# Editing a minibinder against fungal phytanoyl-CoA dioxygenase domain-containing protein 1

The binder covered an exposed strand edge and a neighbouring hydrophobic patch on its target, fungal phytanoyl-CoA dioxygenase domain-containing protein 1. Its fifth strand paired with that edge, its second helix lay across the patch, and the loop between them ran past a polar rim.

Target sequence: MVICKQPEIGGAVPPHQDSTFLYTSPPSAVGFWYALEDATLANGCLSFLPGSHRWAPVEKRLVRGPGATGTEMVDNDGPRFPDGRVGERRPQGPGGGDAAYVPAEVKAGDLVLIHGNVLHKSERNTSSKGRIIYTFHIIEGEGTEYDRRNWLQPPEQGFTKLYA

Starting binder: MLVSVSLEKNEDGDPALVIRFSDGPESAARKRQRRLERLGFEVRAGRDDDGNYYAEIILRNREDFRRFLANLHKVSRYGALVIRAARQ

Modelled complex:
């Protein structure tokens, strides 16, 4: 069986940006979220804050804690947007708040590409059934630098390349 | 707006991934076409059997695919793309 729900920062999934955890300088992460079953509000589909990848800076980083034991959220001293941009102005009113999250219900076989800076969360699974997904991330290997402080580090031979 | 992916092959059997953005209205699809062309994609435009206008990008090689991922923040104003398989 494939992992039913990827554990992110302790299970229940508050709003987050994937580049906080898979930081490159500048940010380059793209999430691949493949639904192996229908994903609905009842079983924990994704919800996105539309457009937030353009105005929500990556302000924090999840790094290895002191002595490489555990993790720590620290301030990001590197680029906060792809291409070193300063970002767009945050929308005022409902478009910038929690009520602006939009569920992304999908059918089995659909793929959701997730920009590394978009604010998103996973809805709570209130059904009595698990939800099967397959997920992974791609980062740019050229023109960026993967942060050595990131919690996730490649093996000795490096991350798997998408192209040889 | 609906996003779908399909596989095409040319006369020599070389594969290409086609990502179609079906906006519906012609003006929206033409605006998307221009934006995608400015990003350096090979773009085709058309109208589907339901009358919806679309723009689609053709990804033929590694560099095309890298360009797509590197520009996802510009390709998707939403920040996410829900992509349906062509054989739904």

All structures and binding changes described here are computational predictions, not experimental observations. Each mutant was built from the running best and compared with it.

## The paired strand and its surroundings

The first mutant was L81F. Binder L81 sat in the fifth strand, where it shared a backbone hydrogen bond with target L113 and packed against that same residue. The mutant scored below the starting design. It could not be placed reliably on the target, so the cause was uncertain, but a rigid ring may have fitted poorly where leucine lay.

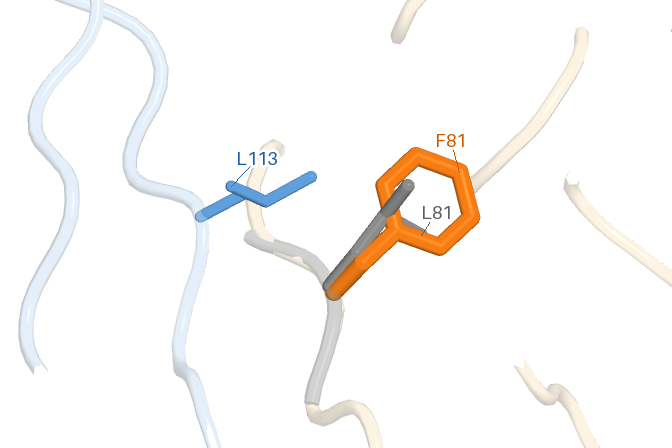
L81F beside target L113, with the old side chain in gray, the new one in orange and the target in blue. Here and below, any dashes link polar atoms that lie close in one sampled model; a bond that most other predictions lack is treated as absent in the text.

L7M and D23E came together, in the binder's first and second strands, where neither original residue kept up any contact with the target. The pair was predicted to be harmless but brought no gain, and was not kept. The replacements also stayed clear of the interface, which probably explains the indifference.

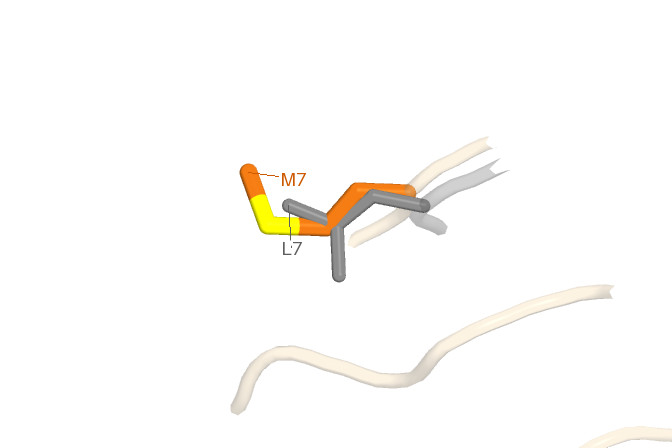
L7M, with no target residue near enough to be drawn.

G79N changed the loop glycine just before the fifth strand, whose backbone hydrogen-bonded to that of target H115. The predicted loss was large, and no dependable binding arrangement emerged. Glycine fits tight spaces and adopts backbone angles that most residues resist, and either property could have mattered here.

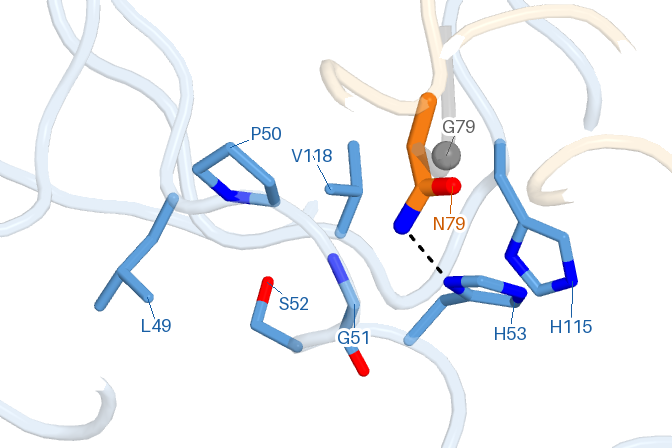
G79N among target residues including G51, H53, H115 and V118.

L81W put tryptophan in place of the leucine lying against target L113. It ranked far worse than the running best, with its position on the target unresolved. Since the larger ring fared worse than phenylalanine, crowding beside the paired strands was a reasonable inference.

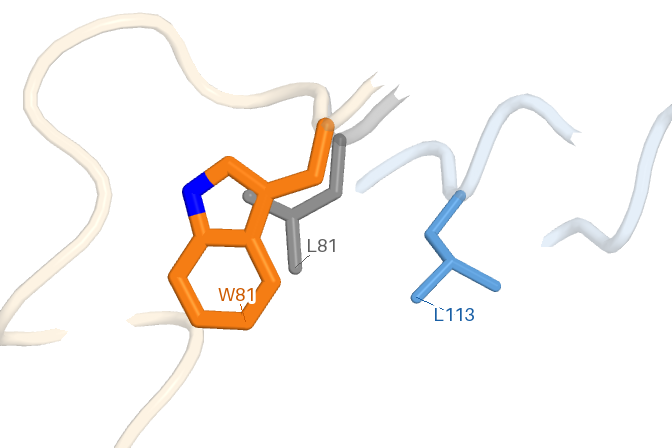
L81W next to target L113.

L81E exchanged the same leucine, packed on target L113, for an acid. This edit was expected to reduce affinity. The backbone hydrogen bond survived, but the side-chain packing disappeared and the binder shifted: its L69 left target F32 and I138, while its V3 met target Y34 and Y134 and its I19 met target F32. Together, the substitutions suggested that position 81 suited a nonpolar side chain of moderate size.

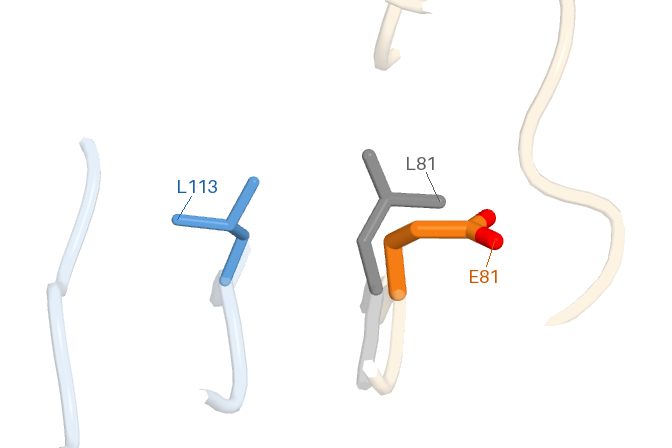
L81E next to target L113.

A80V enlarged a strand alanine that rested on target F48. The mutant scored above the starting design and became the running best. Valine retained that contact and also reached target I114. Elsewhere, binder L72 gained packing on target L113, and binder R87 formed a salt bridge with target D110. Valine favors strand geometry, and its extra methyl groups plausibly filled spare hydrophobic space.

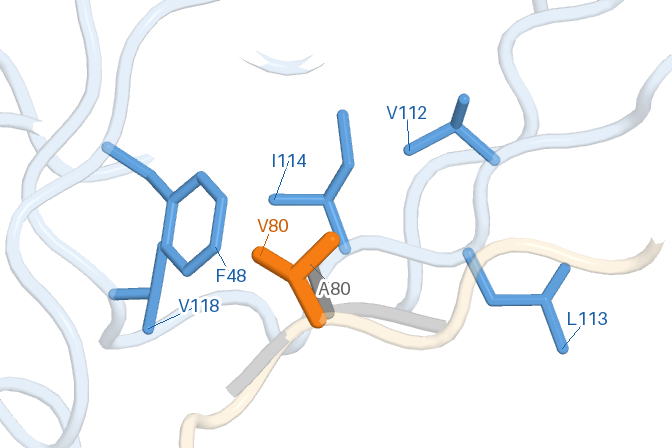
A80V with target F48, V112, L113, I114 and V118.

The next mutant combined Y78F and I83K. Binder Y78 lay on target P50 with a backbone hydrogen bond to target G51, while binder I83 paired with target L111 and packed on target L111 and L113. The result was a large predicted loss, with no trustworthy model of the complex. Placing a charged lysine against leucines seemed the likelier problem, although its effect could not be separated from removal of the tyrosine hydroxyl.

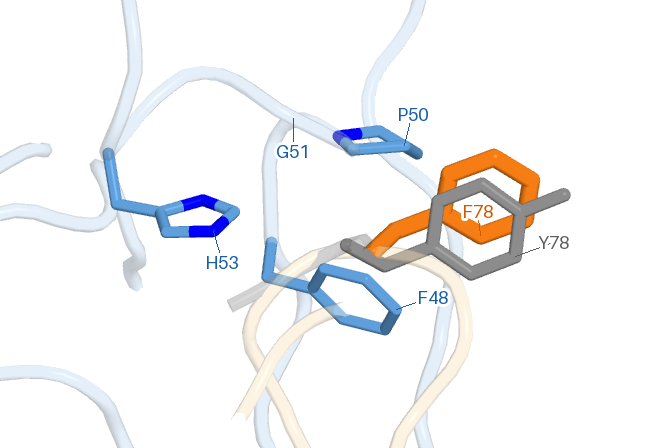
Y78F with target F48, P50, G51 and H53.

## The helix face and the strand beside it

F68W enlarged a ring in the binder's second helix that leaned on target L113. It was predicted to be very harmful, and the binder's placement became uncertain. Binder F68 and L81 shared that target leucine, so tryptophan may have overfilled the same snug region from another side.

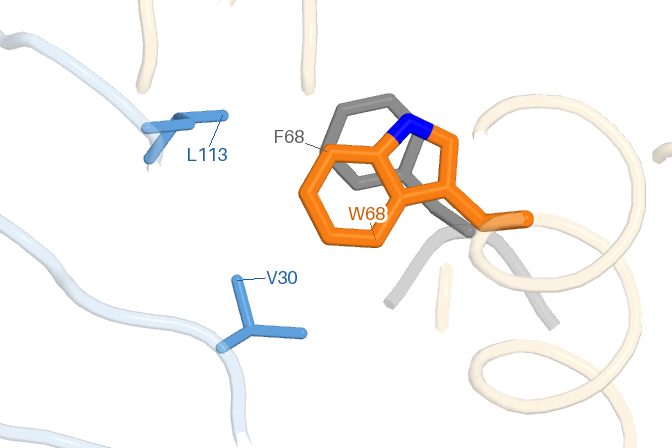
F68W near target V30 and L113.

A85K altered the far end of the fifth strand, where alanine packed on target G109 and made a backbone hydrogen bond to target D110. The ranking hardly moved, and the edit was dropped. Lysine only grazed those residues. A salt bridge appeared between binder R66 and target E142 as the one between binder R87 and target D110 vanished, perhaps an even trade.

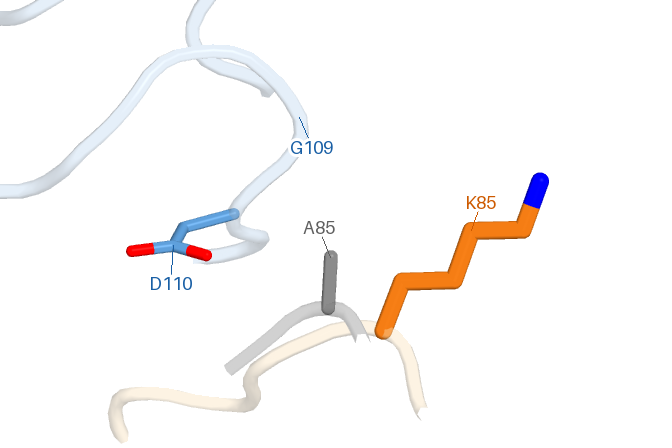
A85K beside target G109 and D110.

A70E replaced a helix alanine that only brushed target M1. This mutant scored far below the running best. The new glutamate sat close to target E140, and binder R66 lost both its packing and its salt bridge with that residue. Repulsion between the acids was the likely cause, showing how a position with little contact can still be sensitive to charge.

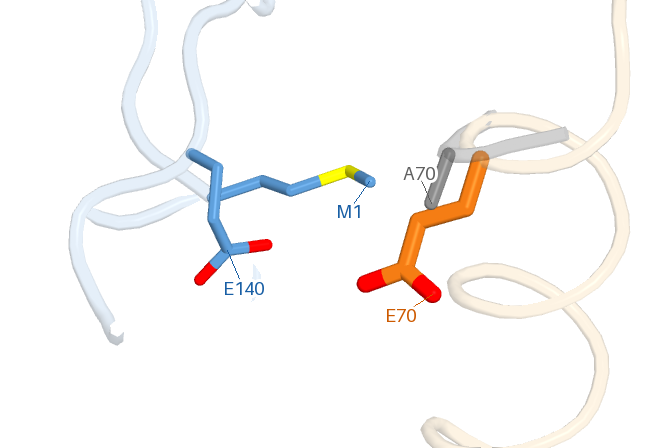
A70E with target M1 and E140.

G79Q and A85Y were made together, replacing the glycine bonded to the backbone of target H115 and the alanine beside target G109 and D110. The pair was expected to reduce affinity sharply, and no reliable complex was obtained. The earlier G79N result cast suspicion on losing glycine, but a contribution from the tyrosine could not be excluded.

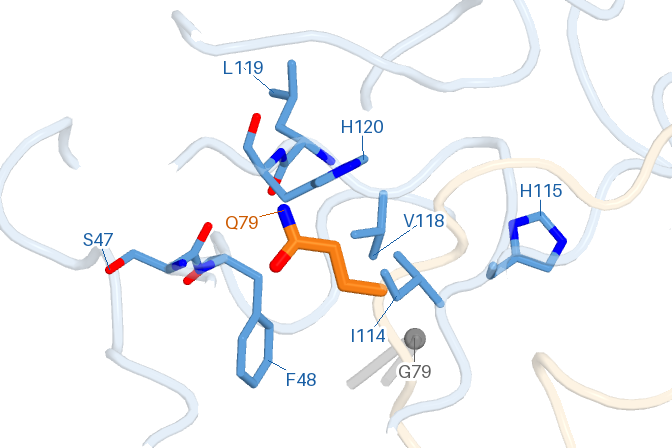
G79Q laid onto the earlier design's pose, near target residues including F48, I114, H115 and V118.

H73D changed a histidine near the end of the binder helix. It had packed on target P82 and H115, hydrogen-bonded to target D83, and made a backbone hydrogen bond to target H53. The edit was predicted to be helpful and joined A80V in the running best. Aspartate formed a salt bridge with target R85, and binder L69 gained packing on target V30. The new charge pair may have outweighed a less welcome approach of binder K74 to the same arginine.

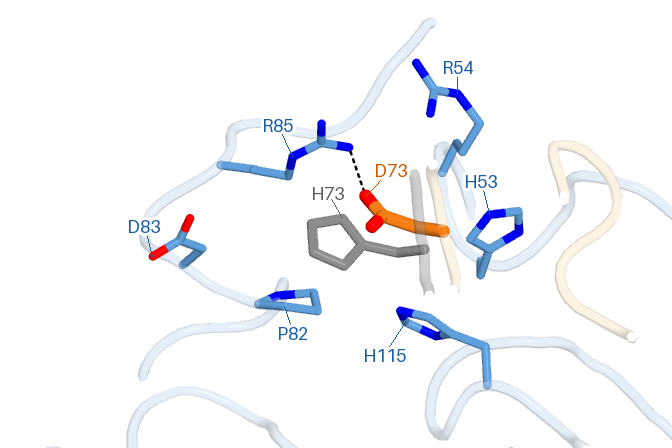
H73D among target H53, R54, P82, D83, R85 and H115.

V82W replaced a strand valine that nestled against target V106 and V112. The mutant ranked worse. Despite its size, tryptophan made only glancing contact with target V106, L111 and V112. Presumably the broad ring could not settle where the compact, branched valine had fitted.

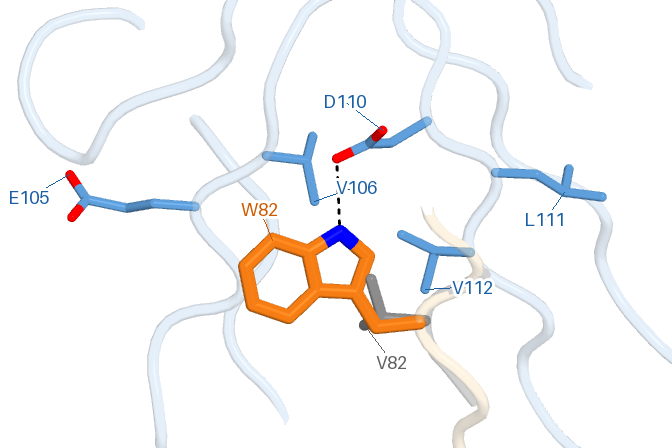
V82W with target residues including V106, L111 and V112.

L69V shortened a helix leucine that reached target M1, V30, F32 and I138. A predicted loss followed. Valine still touched target M1 and V30 but fell short of F32 and I138, suggesting that reach into the hydrophobic patch mattered. Its weaker preference for helices may have added to the cost.

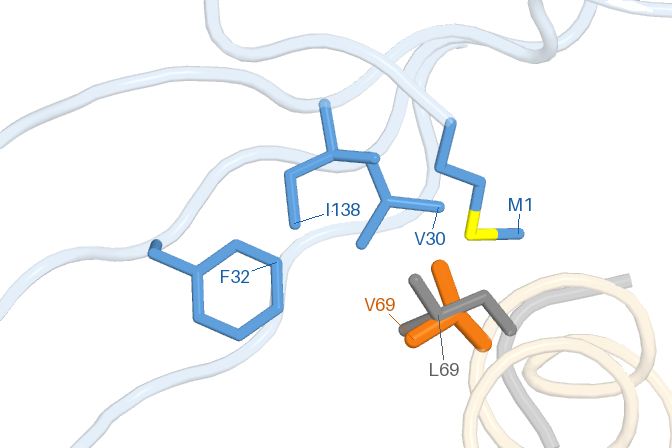
L69V with target M1, V30, F32 and I138.

## The connecting loop and the interface rim

K74L was paired with Y78D. Binder K74 had been near the like charge of target R85, and binder Y78 packed on target P50 while bonding to the backbone of target G51. The mutant scored below the running best. Leucine packed on target R85, aspartate preserved the tyrosine's contacts, and binder D73 gained packing on target H115. These contacts did not explain the loss.

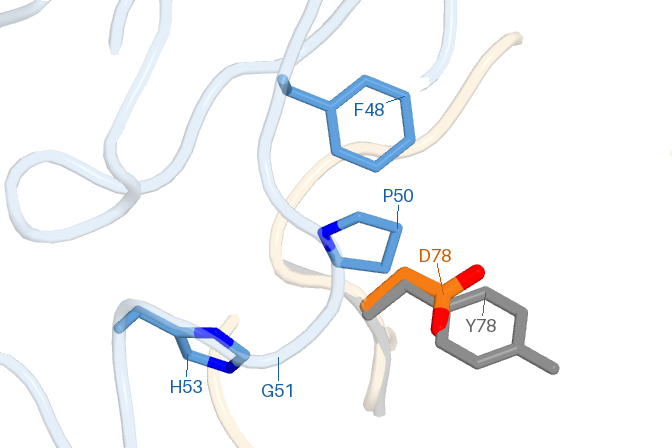
Y78D with target F48, P50, G51 and H53.

R77E and A85P edited opposite ends of the paired strand. In the loop, binder R77 only skimmed target G51, H53 and R54, while binder A85 rested on target G109. Together the edits were expected to enhance affinity, and both entered the running best.

Neither new residue made more than light contact. However, binder V82 gained packing on target D110, and binder R84 on target K107 and D110. Meanwhile, binder L69 lost target V30 and I138, and binder L81 stopped packing on target L113. Glutamate may have suited the positive charge of target R54, or proline may have steadied the strand's end, but neither edit was tested alone.

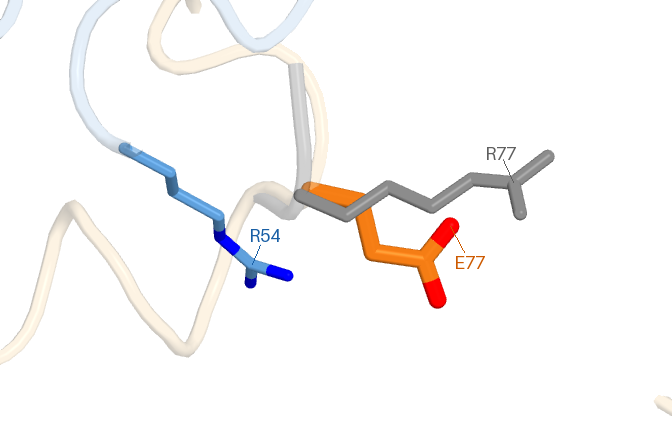
R77E near target R54.

D23I was then combined with Y78D. Binder D23 had no lasting target contact, and binder Y78 still met target P50 and G51. The mutant ranked about level with the running best and was not kept. Isoleucine stayed off the interface, while aspartate maintained the packing and the backbone hydrogen bond, which apparently did not require a ring.

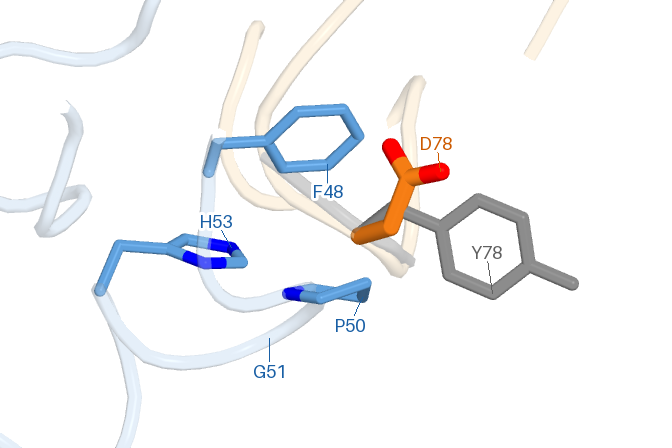
Y78D beside target F48, P50, G51 and H53.

Y78D was also made alone, again replacing the tyrosine that contacted target P50 and G51. It was predicted to be harmless, with no gain to carry forward. Both contacts persisted, and a backbone hydrogen bond to target R54 passed from binder D73 to E77. This pointed to K74L as the likelier source of the earlier paired loss, though the running best had changed in between.

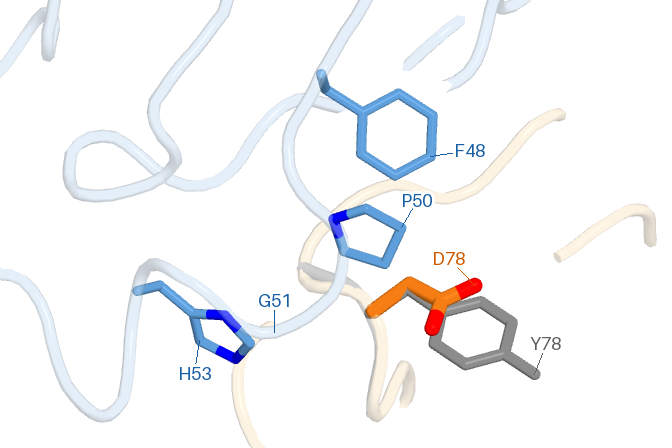
Y78D shown with target F48, P50, G51 and H53.

## The whole interface

The best design overall carried A80V, H73D, R77E and A85P. It ranked far better than the start, and its interface was predicted with confidence.

Final binder: MLVSVSLEKNEDGDPALVIRFSDGPESAARKRQRRLERLGFEVRAGRDDDGNYYAEIILRNREDFRRFLANLDKVSEYGVLVIRPARQ

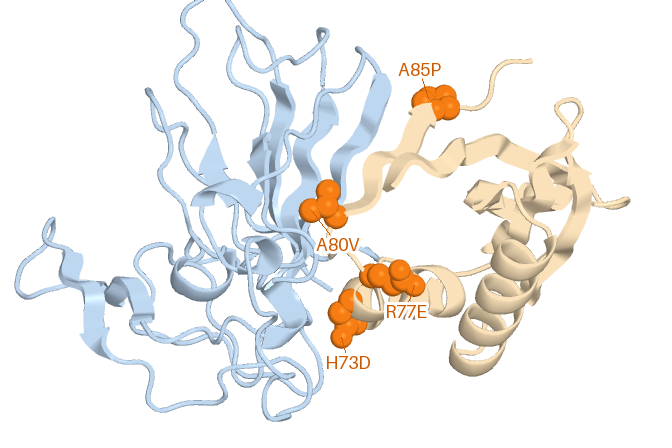
The whole final complex, with the target in pale blue, the binder in pale orange and side chains that differ from the start as orange spheres.

The predictions favored a binder whose backbone paired with the target, through positions 78, 79, 81 and 83 to target G51, H115, L113 and L111 respectively. Along that stretch they preferred glycine at 79, valine at 80 and 82, leucine at 81 and probably a nonpolar residue such as isoleucine at 83. Position 78 accepted either tyrosine or aspartate. On the helix, binder F68, L69 and the unedited L72 covered the hydrophobic patch, with leucine's reach preferred at 69.

At the rim, the predictions favored aspartate at binder position 73, although in the final model it contacted target H53, R54 and H115 and no longer bridged to target R85. Glutamate at 77 and proline at 85 were favored as a pair. The final salt bridges joined binder R66 to target E140 and E142, binder K74 to target D83, and binder R84 to target D110, which argued for keeping those binder residues positive.

The binder changes to avoid, by these predictions, were tryptophan at 68 or 82, an aromatic ring or an acid at 81, loss of glycine at 79, a shorter side chain at 69, and a negative charge at 70 beside target E140.